Researcher: The target is a bacterial carrier domain-containing protein: MSNSADRLRQAADSEDEIEHVILGHIKADFVADAACELHPETSLEGVVDSTAIMELVVWIEGVFGFTVELDDITPDNFGSVRQLARWIARNTNRKGC

The starting antibody Fv, numbered sequentially along each chain, is: VH: QVQLQQSDAELVKPGASVKISCKASGYTLTSSLMHWVKQKPEQGLEWIGYIRISDGETKYNEKFKGKATLTADKSSSTAYMQLNSLTSEDSAVYFCKMGSILYWGQGTTLTVSS VL: DIVMTQSQKFMSTSLGNRVSVTCKASQNVDFYLAWFQQKPGQSPKTLIYSASFLISGVPDRFTGSGSGTDFTLTINNVQSEDLAEYFCQQYDSLPWTFGGGTKLEIK

Folding the sequences together gives this model.
């Protein structure tokens, strides 16, 4: 349904919910071995490579419904899951006002 | 959007081997993992293992070591699962799943019959 | 391996009712819990990730709750198209493990 993306953005207003979704995606898609604990504060630099980052961007655009520009892919925004979730929340709140 | 297309149903005899394919299309090859899942009506769903199509890295559920062999062809974005020494216990529907949470293949039914 | 238990194999309900499907993990899986719907002859469809995160295209009468070891999928205002089997799955650690399923029927 076309309005599911709007509901998703509203339901995921909490940074914690966005963190959980991103962590789950990374654990399933890129780091399936549970021996390596991944926390919201963990640096993504050692967890995912540049190819995986671009795949993550495509996934973010599909799930959260906004376009990620090259200038958005910075250490401040993509340094950790916590930073990424905060950035996503700002972008969904800004567009939903 | 990734689409996963699996090979057709198979009818095979005990002791044989079969190779099931799963082709990914939509967007290109990834660092992502392709997972394989077995489903039997009375036994539910079981995770078999994964392969990363880009580099061939694999991990197996201990229950399926020796039974299943996962391979991939990066150039065609296709993953394969070979099942060896087939018995009636291997009769099931087999799914591939990329992105583990979101995308499932349509399933490949394997019937092992004497 | 983490054992996922759905203690109710079958549930019956009437259209418009509210039903709850439960799932218990043998150890803490935090919020790494997904719910799937499967109709006969079809591949599973994902309803919920991260215990409570509703996937795009899923009606909002589906809700997920819980964390740690005890999880619930709730279907409000059950519709005829909700007649299916529902599975939980943990993805906290490998091997991935699934609940045995709960078949929802109308009585």
């Amino acid at each position: 349904m076309s309005n599911s993306a709007d509901r998703l953005r509203q339901a995921a207003d909490s940074e914690d919910e966005i963190e959980h979704v991103i962590l789950g995606h990374i654990k399933a898609d890129f780091v399936a071995d549970a021996a390596c604990e991944l926390h919201p504060e963990t640096s993504l630099e050692g967890v995912v490579d540049s190819t995986a980052i671009m795949e993550l961007v495509v996934w973010i655009e599909g799930v959260f419904g906004f376009t990620v520009e090259l200038d958005d892919i910075t250490p401040d925004n993509f340094g950790s899951v916590r930073q990424l979730a905060r950035w996503i929340a700002r972008n969904t709140n800004r567009k939903g006002c | 959007q990734v689409q996963l297309q699996q090979s057709d149903a198979e009818l095979v005899k005990p002791g044989a081997s079969v190779k099931i394919s799963c082709k990914a299309s939509g967007y290109t090859l990834t660092s992502s993992l392709m997972h394989w899942v077995k489903q039997k009506p009375e036994q539910g769903l079981e995770w078999i293992g994964y392969i990363r199509i880009s580099d061939g890295e694999t991990k197996y559920n201990e229950k399926f070591k020796g039974k299943a062999t996962l391979t991939a062809d990066k150039s065609s974005s296709t993953a394969y699962m070979q099942l060896n020494s087939l018995t009636s216990e291997d009769s099931a529907v087999y799914f591939c799943k990329m992105g583990s949470i979101l995308y499932w293949g349509q399933g490949t039914t394997l019937t092992v019959s004497s | 391996d983490i054992v996922m238990t759905q203690s109710q194999k079958f549930m019956s309900t009437s259209l418009g009712n509210r039903v709850s499907v439960t799932c218990k993990a043998s150890q803490n899986v935090d919020f790494y819990l997904a719910w799937f719907q499967q109709k006969p002859g079809q591949s599973p469809k994902t309803l919920i990730y991260s215990a409570s995160f509703l996937i795009s295209g899923v009606p909002d009468r589906f809700t997920g709750s819980g964390s740690g070891t005890d999880f619930t999928l709730t279907i409000n205002n059950v519709q005829s198209e909700d007649l299916a089997e529902y599975f939980c799955q943990q993805y906290d650690s490998l091997p991935w493990t699934f609940g045995g399923g709960t078949k929802l029927e109308i009585k």

Modeller: All structures and outcomes here come from computation, and none from experiment.

Researcher: The first round puts serine in place of heavy-chain Leu29, aspartate in place of light-chain Tyr32 and threonine in place of light-chain Ser56. What happens?

Modeller: The modelled interface deteriorates sharply, so the starting design stays. Tyr32 lay against target Leu23, Gly24 and Lys27, while the other two made little contact. The variant cannot be placed reliably, so losing that ring is only a suspected cause.

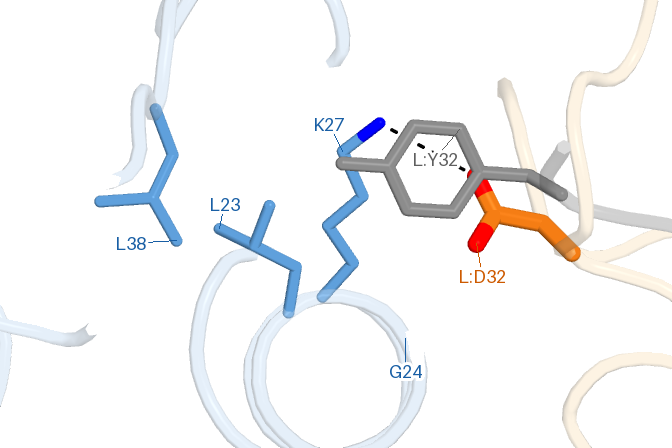
Aspartate in place of light-chain Tyr32 near target Leu23, Gly24 and Lys27, with the old side chain gray, the new orange and target residues blue. Each close-up shows one of several predicted models, with close polar atoms joined by dashes; the discussion ignores those that don't recur across predictions.

Researcher: And glutamate in place of light-chain Tyr32, alone?

Modeller: It is predicted to diminish binding and is dropped. Glutamate only grazes target Lys27, and light-chain Asp92 loses its salt bridge to that lysine. A complementary charge apparently cannot replace a ring lying along the helix.

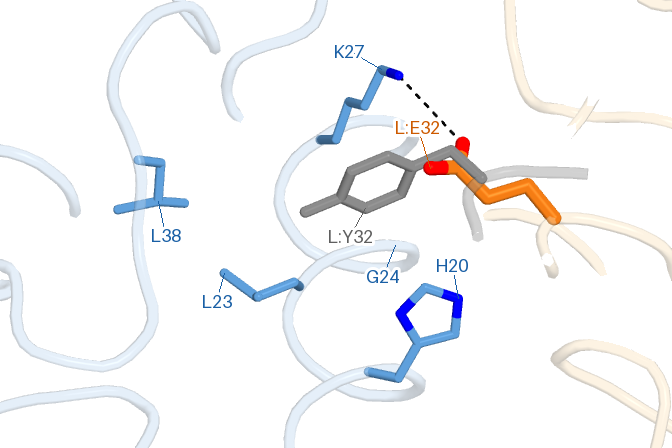
Glutamate in place of light-chain Tyr32, beside target Leu23, Gly24 and Lys27.

Researcher: What about aspartate in place of heavy-chain Ser32, tyrosine in place of light-chain Phe31 and histidine in place of light-chain Ser50?

Modeller: The set is predicted to be strongly deleterious and is discarded. Ser32 hydrogen-bonded to target Glu55, while Phe31 and Ser50 met target His20. Charge repulsion at Glu55 or crowding at His20 is plausible, but no dependable arrangement emerges to confirm either.

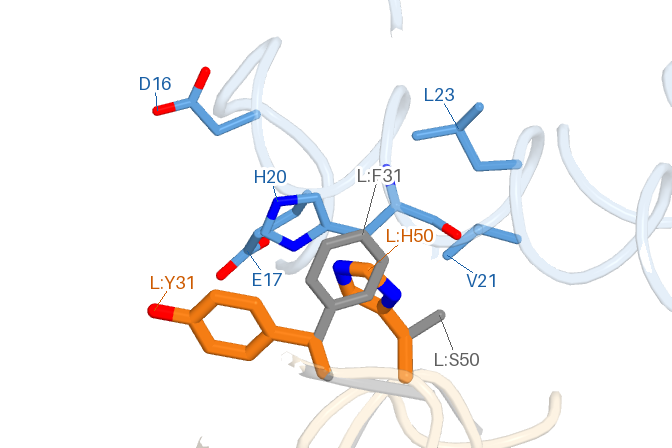
Histidine in place of light-chain Ser50 and tyrosine in place of light-chain Phe31, overlaid on the earlier pose near target His20 and Val21.

Researcher: Next come phenylalanine in place of heavy-chain Arg52, leucine in place of light-chain Phe53 and aspartate in place of light-chain Ser56.

Modeller: These are predicted to diminish binding greatly, and none is kept. Arg52 bonded to the backbone of target Phe30, and Phe53 covered target Val21 and Val63. The new contacts are uncertain, and no single mutation can be blamed.

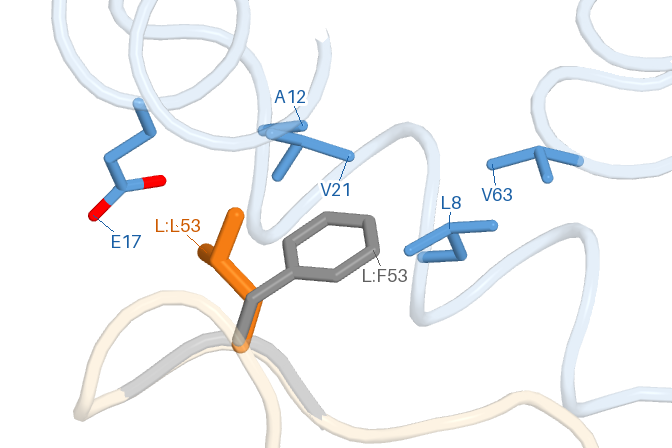
Leucine in place of light-chain Phe53, overlaid on the earlier pose near target Val21 and Val63.

Researcher: How do valine in place of heavy-chain Thr30 and tyrosine in place of light-chain Phe31 fare?

Modeller: They are predicted to be neutral, so the start remains the best design so far. Valine's backbone bonds to target Glu55, which threonine only brushed, and tyrosine rests on target His20 as phenylalanine did.

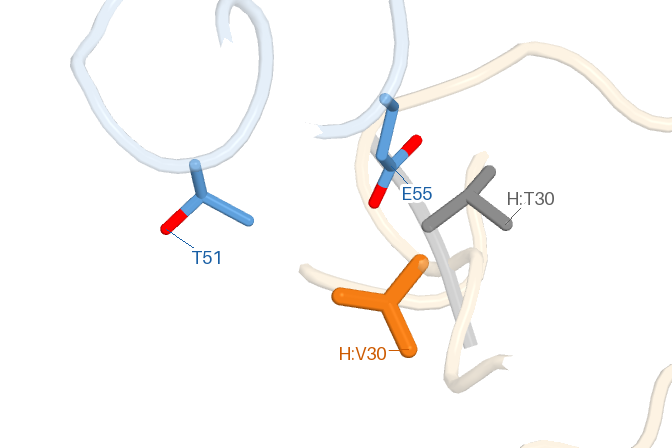
Valine in place of heavy-chain Thr30, near target Thr51 and Glu55.

Researcher: And threonine in place of heavy-chain Ser32, with glycine in place of light-chain Phe31?

Modeller: The modelled interface improves, and both carry forward. Threonine keeps the hydrogen bond to target Glu55, adds another through its backbone, and nestles against target Asp29 and Phe30, plausibly using its extra methyl. Glycine largely leaves target His20, but light-chain Asp30, Tyr32 and Ser50 gain contacts there. Either mutation could be responsible.

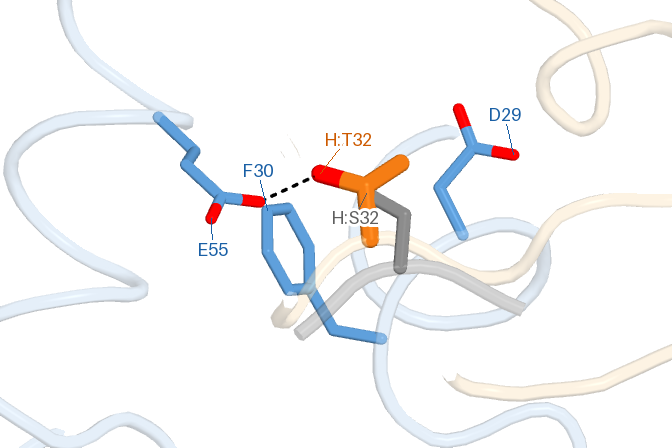
Threonine in place of heavy-chain Ser32, with target Asp29, Phe30 and Glu55.

Researcher: What does serine in place of the new light-chain Gly31 do?

Modeller: It is predicted to be deleterious, so glycine stays. Both residues merely skim target His20, but light-chain Asp30 loses its backbone bond to that histidine and light-chain Ser50 its packing, suggesting an indirect cost.

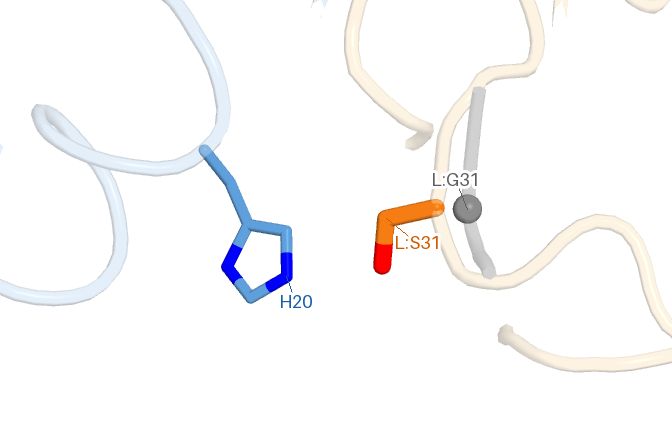
Serine in place of light-chain Gly31, beside target His20.

Researcher: This round has leucine in place of heavy-chain Gly99, alanine in place of heavy-chain Ile101 and phenylalanine in place of light-chain Gly31.

Modeller: Together they are predicted to boost binding, giving the best design so far. Leucine retains the backbone bond to target Asp29 and reaches target His25, Val58 and Trp59, while alanine gives up isoleucine's contact with Trp59. The restored Phe31 covers target His20 again, and its neighbours' recently gained contacts there disappear. Filling a largely hydrophobic patch with leucine may drive the gain, though its effect is not isolated.

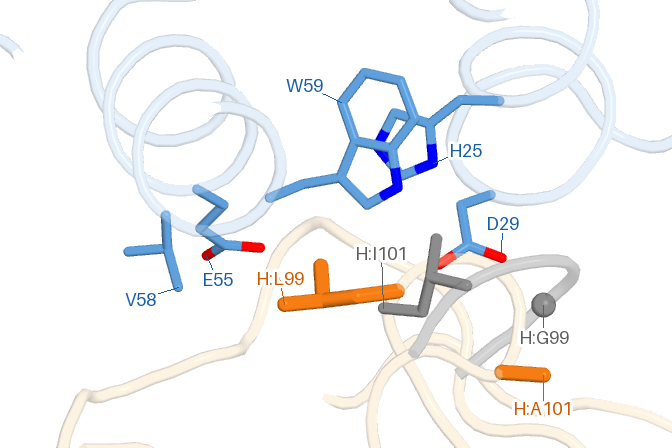
Leucine in place of heavy-chain Gly99 and alanine in place of heavy-chain Ile101 near target His25, Val58 and Trp59, with the old binder overlaid on the new pose.

Researcher: What follows from valine in place of heavy-chain Arg52 and leucine in place of light-chain Ser50?

Modeller: The modelled interface deteriorates severely, and both are rejected. Arg52 bonded to the target backbone at Phe30, and Ser50 at His20 and Val21. Hydrocarbon side chains cannot make such bonds, which may explain why no convincing complex forms.

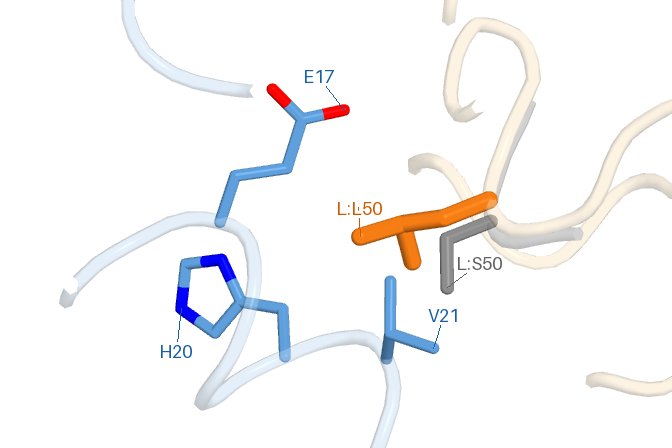
Leucine in place of light-chain Ser50, near target Glu17, His20 and Val21.

Researcher: And glutamine in place of light-chain Leu94?

Modeller: That is predicted to be neutral, and leucine stays. Either residue scarcely reaches target Ala32, so polarity probably matters little here.

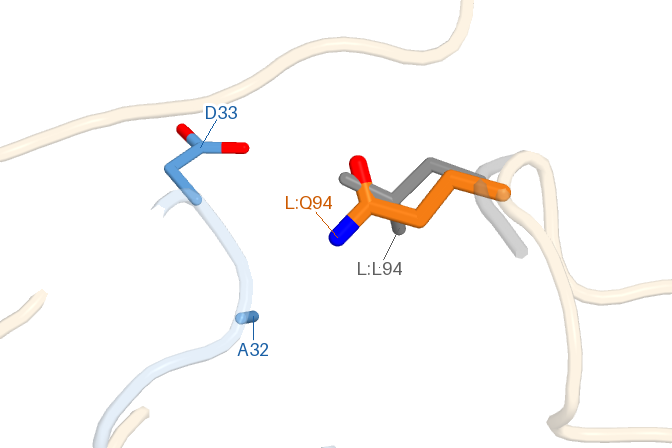
Glutamine in place of light-chain Leu94, near target Ala32 and Asp33.

Researcher: How about glycine in place of heavy-chain Thr32 and phenylalanine in place of light-chain Tyr49?

Modeller: The pair is predicted to diminish binding markedly and is set aside. Glycine keeps the backbone bond to target Glu55 but loses the side-chain bond and the packing against target Phe30 and Glu55. At framework position 49, phenylalanine still meets target Val21 and Val63 but loses target Trp59, hydrogen bond included. Each mutation removes a hydroxyl, and either loss could matter.

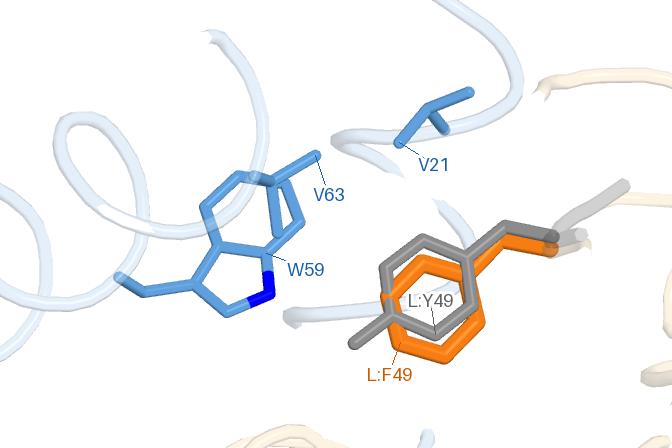
Phenylalanine in place of light-chain Tyr49, with target Val21, Trp59 and Val63.

Researcher: What of phenylalanine in place of heavy-chain Leu33?

Modeller: The modelled interface holds level, so leucine remains. The ring spreads across target Ala28 to Ala32 and preserves the backbone pairing with Asp29. However, heavy-chain Arg52 loses its bond to target Phe30, perhaps cancelling the gain.

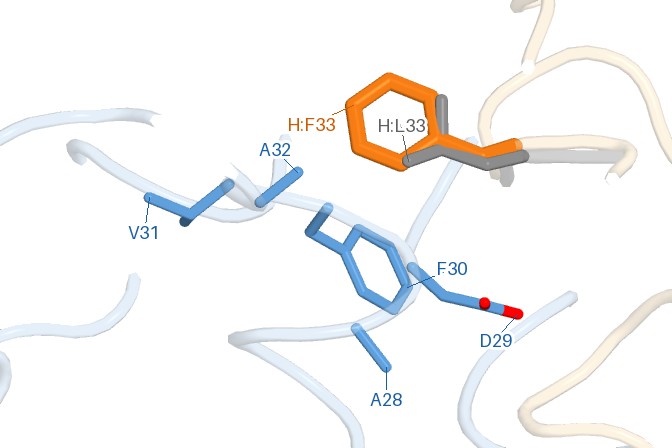
Phenylalanine in place of heavy-chain Leu33, along target Ala28 to Ala32.

Researcher: And asparagine in place of heavy-chain Thr30?

Modeller: Predicted binding hardly moves, and threonine stays. Both bond to target Glu55 through their backbone, which presumably makes the side chain secondary.

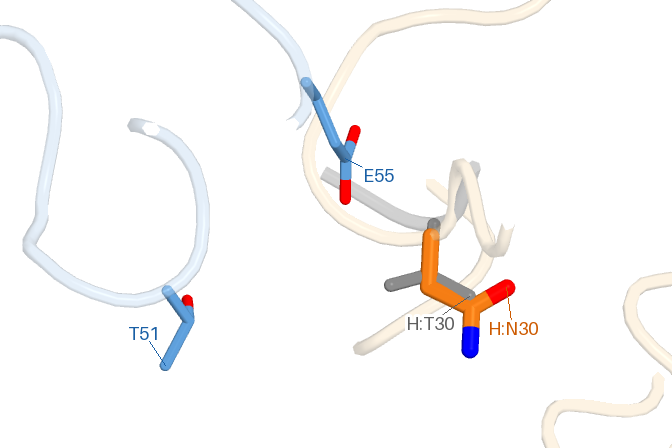
Asparagine in place of heavy-chain Thr30, near target Thr51 and Glu55.

Researcher: What happens with phenylalanine in place of heavy-chain Tyr27?

Modeller: It is predicted to be neutral and is not adopted. Both rings sit against target Met54, Glu55 and Val58, so this hydroxyl seems dispensable.

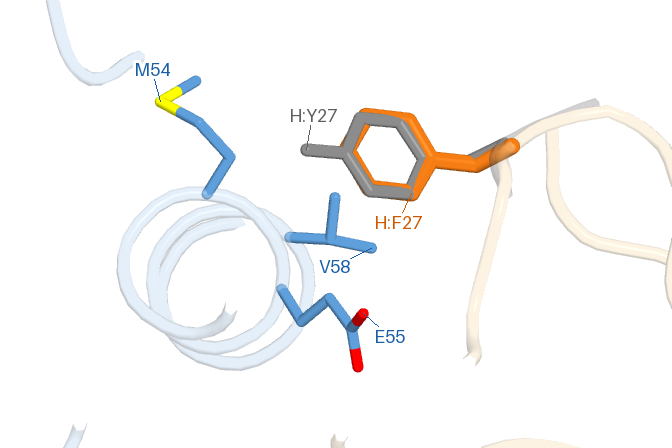
Phenylalanine in place of heavy-chain Tyr27, with target Met54, Glu55 and Val58.

Researcher: Now phenylalanine in place of heavy-chain Leu33 returns, with aspartate in place of light-chain Phe53.

Modeller: This combination is predicted to be highly deleterious and is dropped. Phe53 lay against target Glu17, Val21, Val63 and Phe64, whereas the variant has no trustworthy placement. Since the heavy-chain mutation alone is neutral, aspartate is the likely cause, bringing negative charge to a greasy patch beside a glutamate.

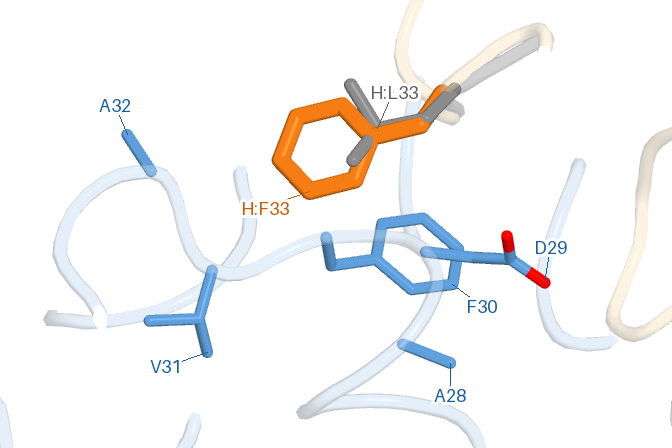
Phenylalanine in place of heavy-chain Leu33, near target Asp29, Phe30 and Val31.

Researcher: And phenylalanine in place of light-chain Tyr32, with tyrosine in place of light-chain Phe53?

Modeller: The modelled interface fares about the same, and neither is kept. Position 32 retains target Gly24 but loses Lys27. Position 53 retains target Val21 and Phe64, trading Glu17 and Val63 for Ile18. Either aromatic ring appears acceptable at both sites.

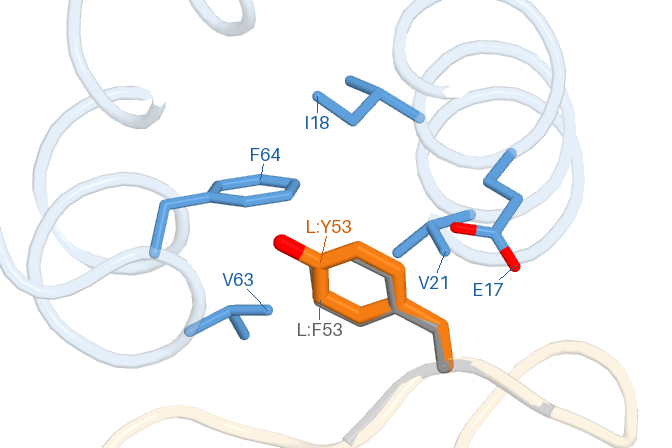
Tyrosine in place of light-chain Phe53, near target Ile18, Val21 and Phe64.

Researcher: What does histidine in place of light-chain Trp96 do?

Modeller: It is predicted to be beneficial and joins the best design so far. Tryptophan rested on target Ala28, which the smaller histidine hardly reaches. The contacts do not explain the gain.

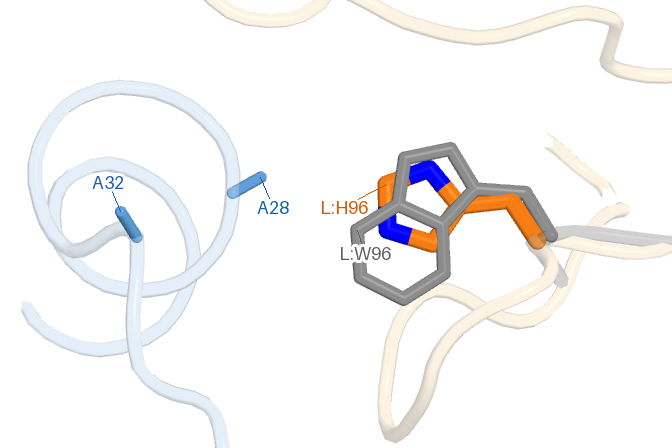
Histidine in place of light-chain Trp96, near target Ala28 and Ala32.

Researcher: And glutamate in place of light-chain Asp30?

Modeller: Predicted binding is essentially unchanged, so aspartate stays. Neither residue holds a steady target contact, and a salt bridge appearing between heavy-chain Lys59 and target Asp33 brings no evident advantage.

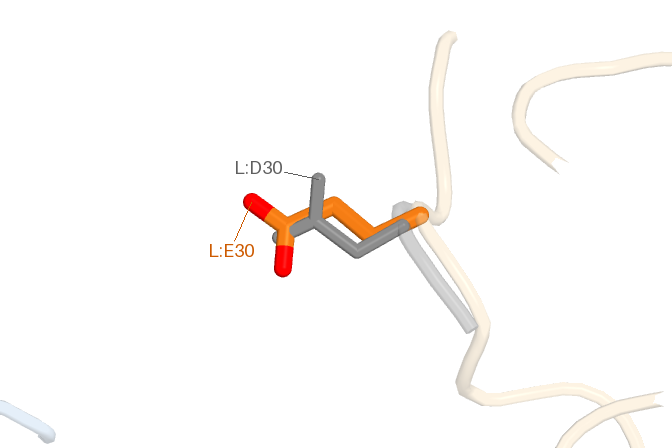
Glutamate in place of light-chain Asp30, with no target residue near enough to draw.

Researcher: Which design is best overall?

Modeller: It carries heavy-chain Thr32, Leu99 and Ala101 with light-chain His96, and its confidently modelled interface improves greatly on the start: VH: QVQLQQSDAELVKPGASVKISCKASGYTLTSTLMHWVKQKPEQGLEWIGYIRISDGETKYNEKFKGKATLTADKSSSTAYMQLNSLTSEDSAVYFCKMLSALYWGQGTTLTVSS VL: DIVMTQSQKFMSTSLGNRVSVTCKASQNVDFYLAWFQQKPGQSPKTLIYSASFLISGVPDRFTGSGSGTDFTLTINNVQSEDLAEYFCQQYDSLPHTFGGGTKLEIK

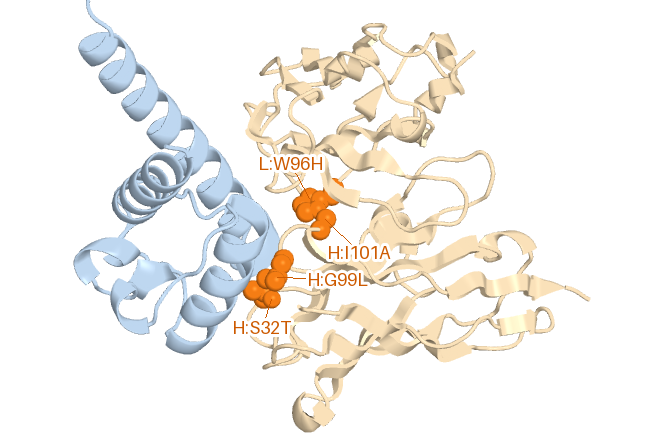
The final complex, with the target pale blue, the binder pale orange and side chains that differ from the start as orange spheres.

Researcher: What does this target want from a binder?

Modeller: The predictions favor hydrophobic cover for its helices: aromatic rings at light-chain 32 over target Gly24, light-chain 53 over target Val21 and Phe64, and heavy-chain 27 over target Met54 and Val58. Heavy-chain Leu99 and light-chain Tyr49 probably suit the patch around target Trp59.

They also favor keeping the hydrogen bonds from heavy-chain Thr32 to target Glu55, from light-chain Ser50 to the target backbone at His20 and Val21, and from the heavy-chain backbone to target Asp29, along with the salt bridge between light-chain Asp92 and target Lys27. Much of this rests on combined mutations.

They disfavor acidic residues at light-chain 32 and 53, and probably bulk at light-chain 50 and glycine or aspartate at heavy-chain 32. Extra contact alone, as with phenylalanine at heavy-chain 33, need not raise predicted affinity.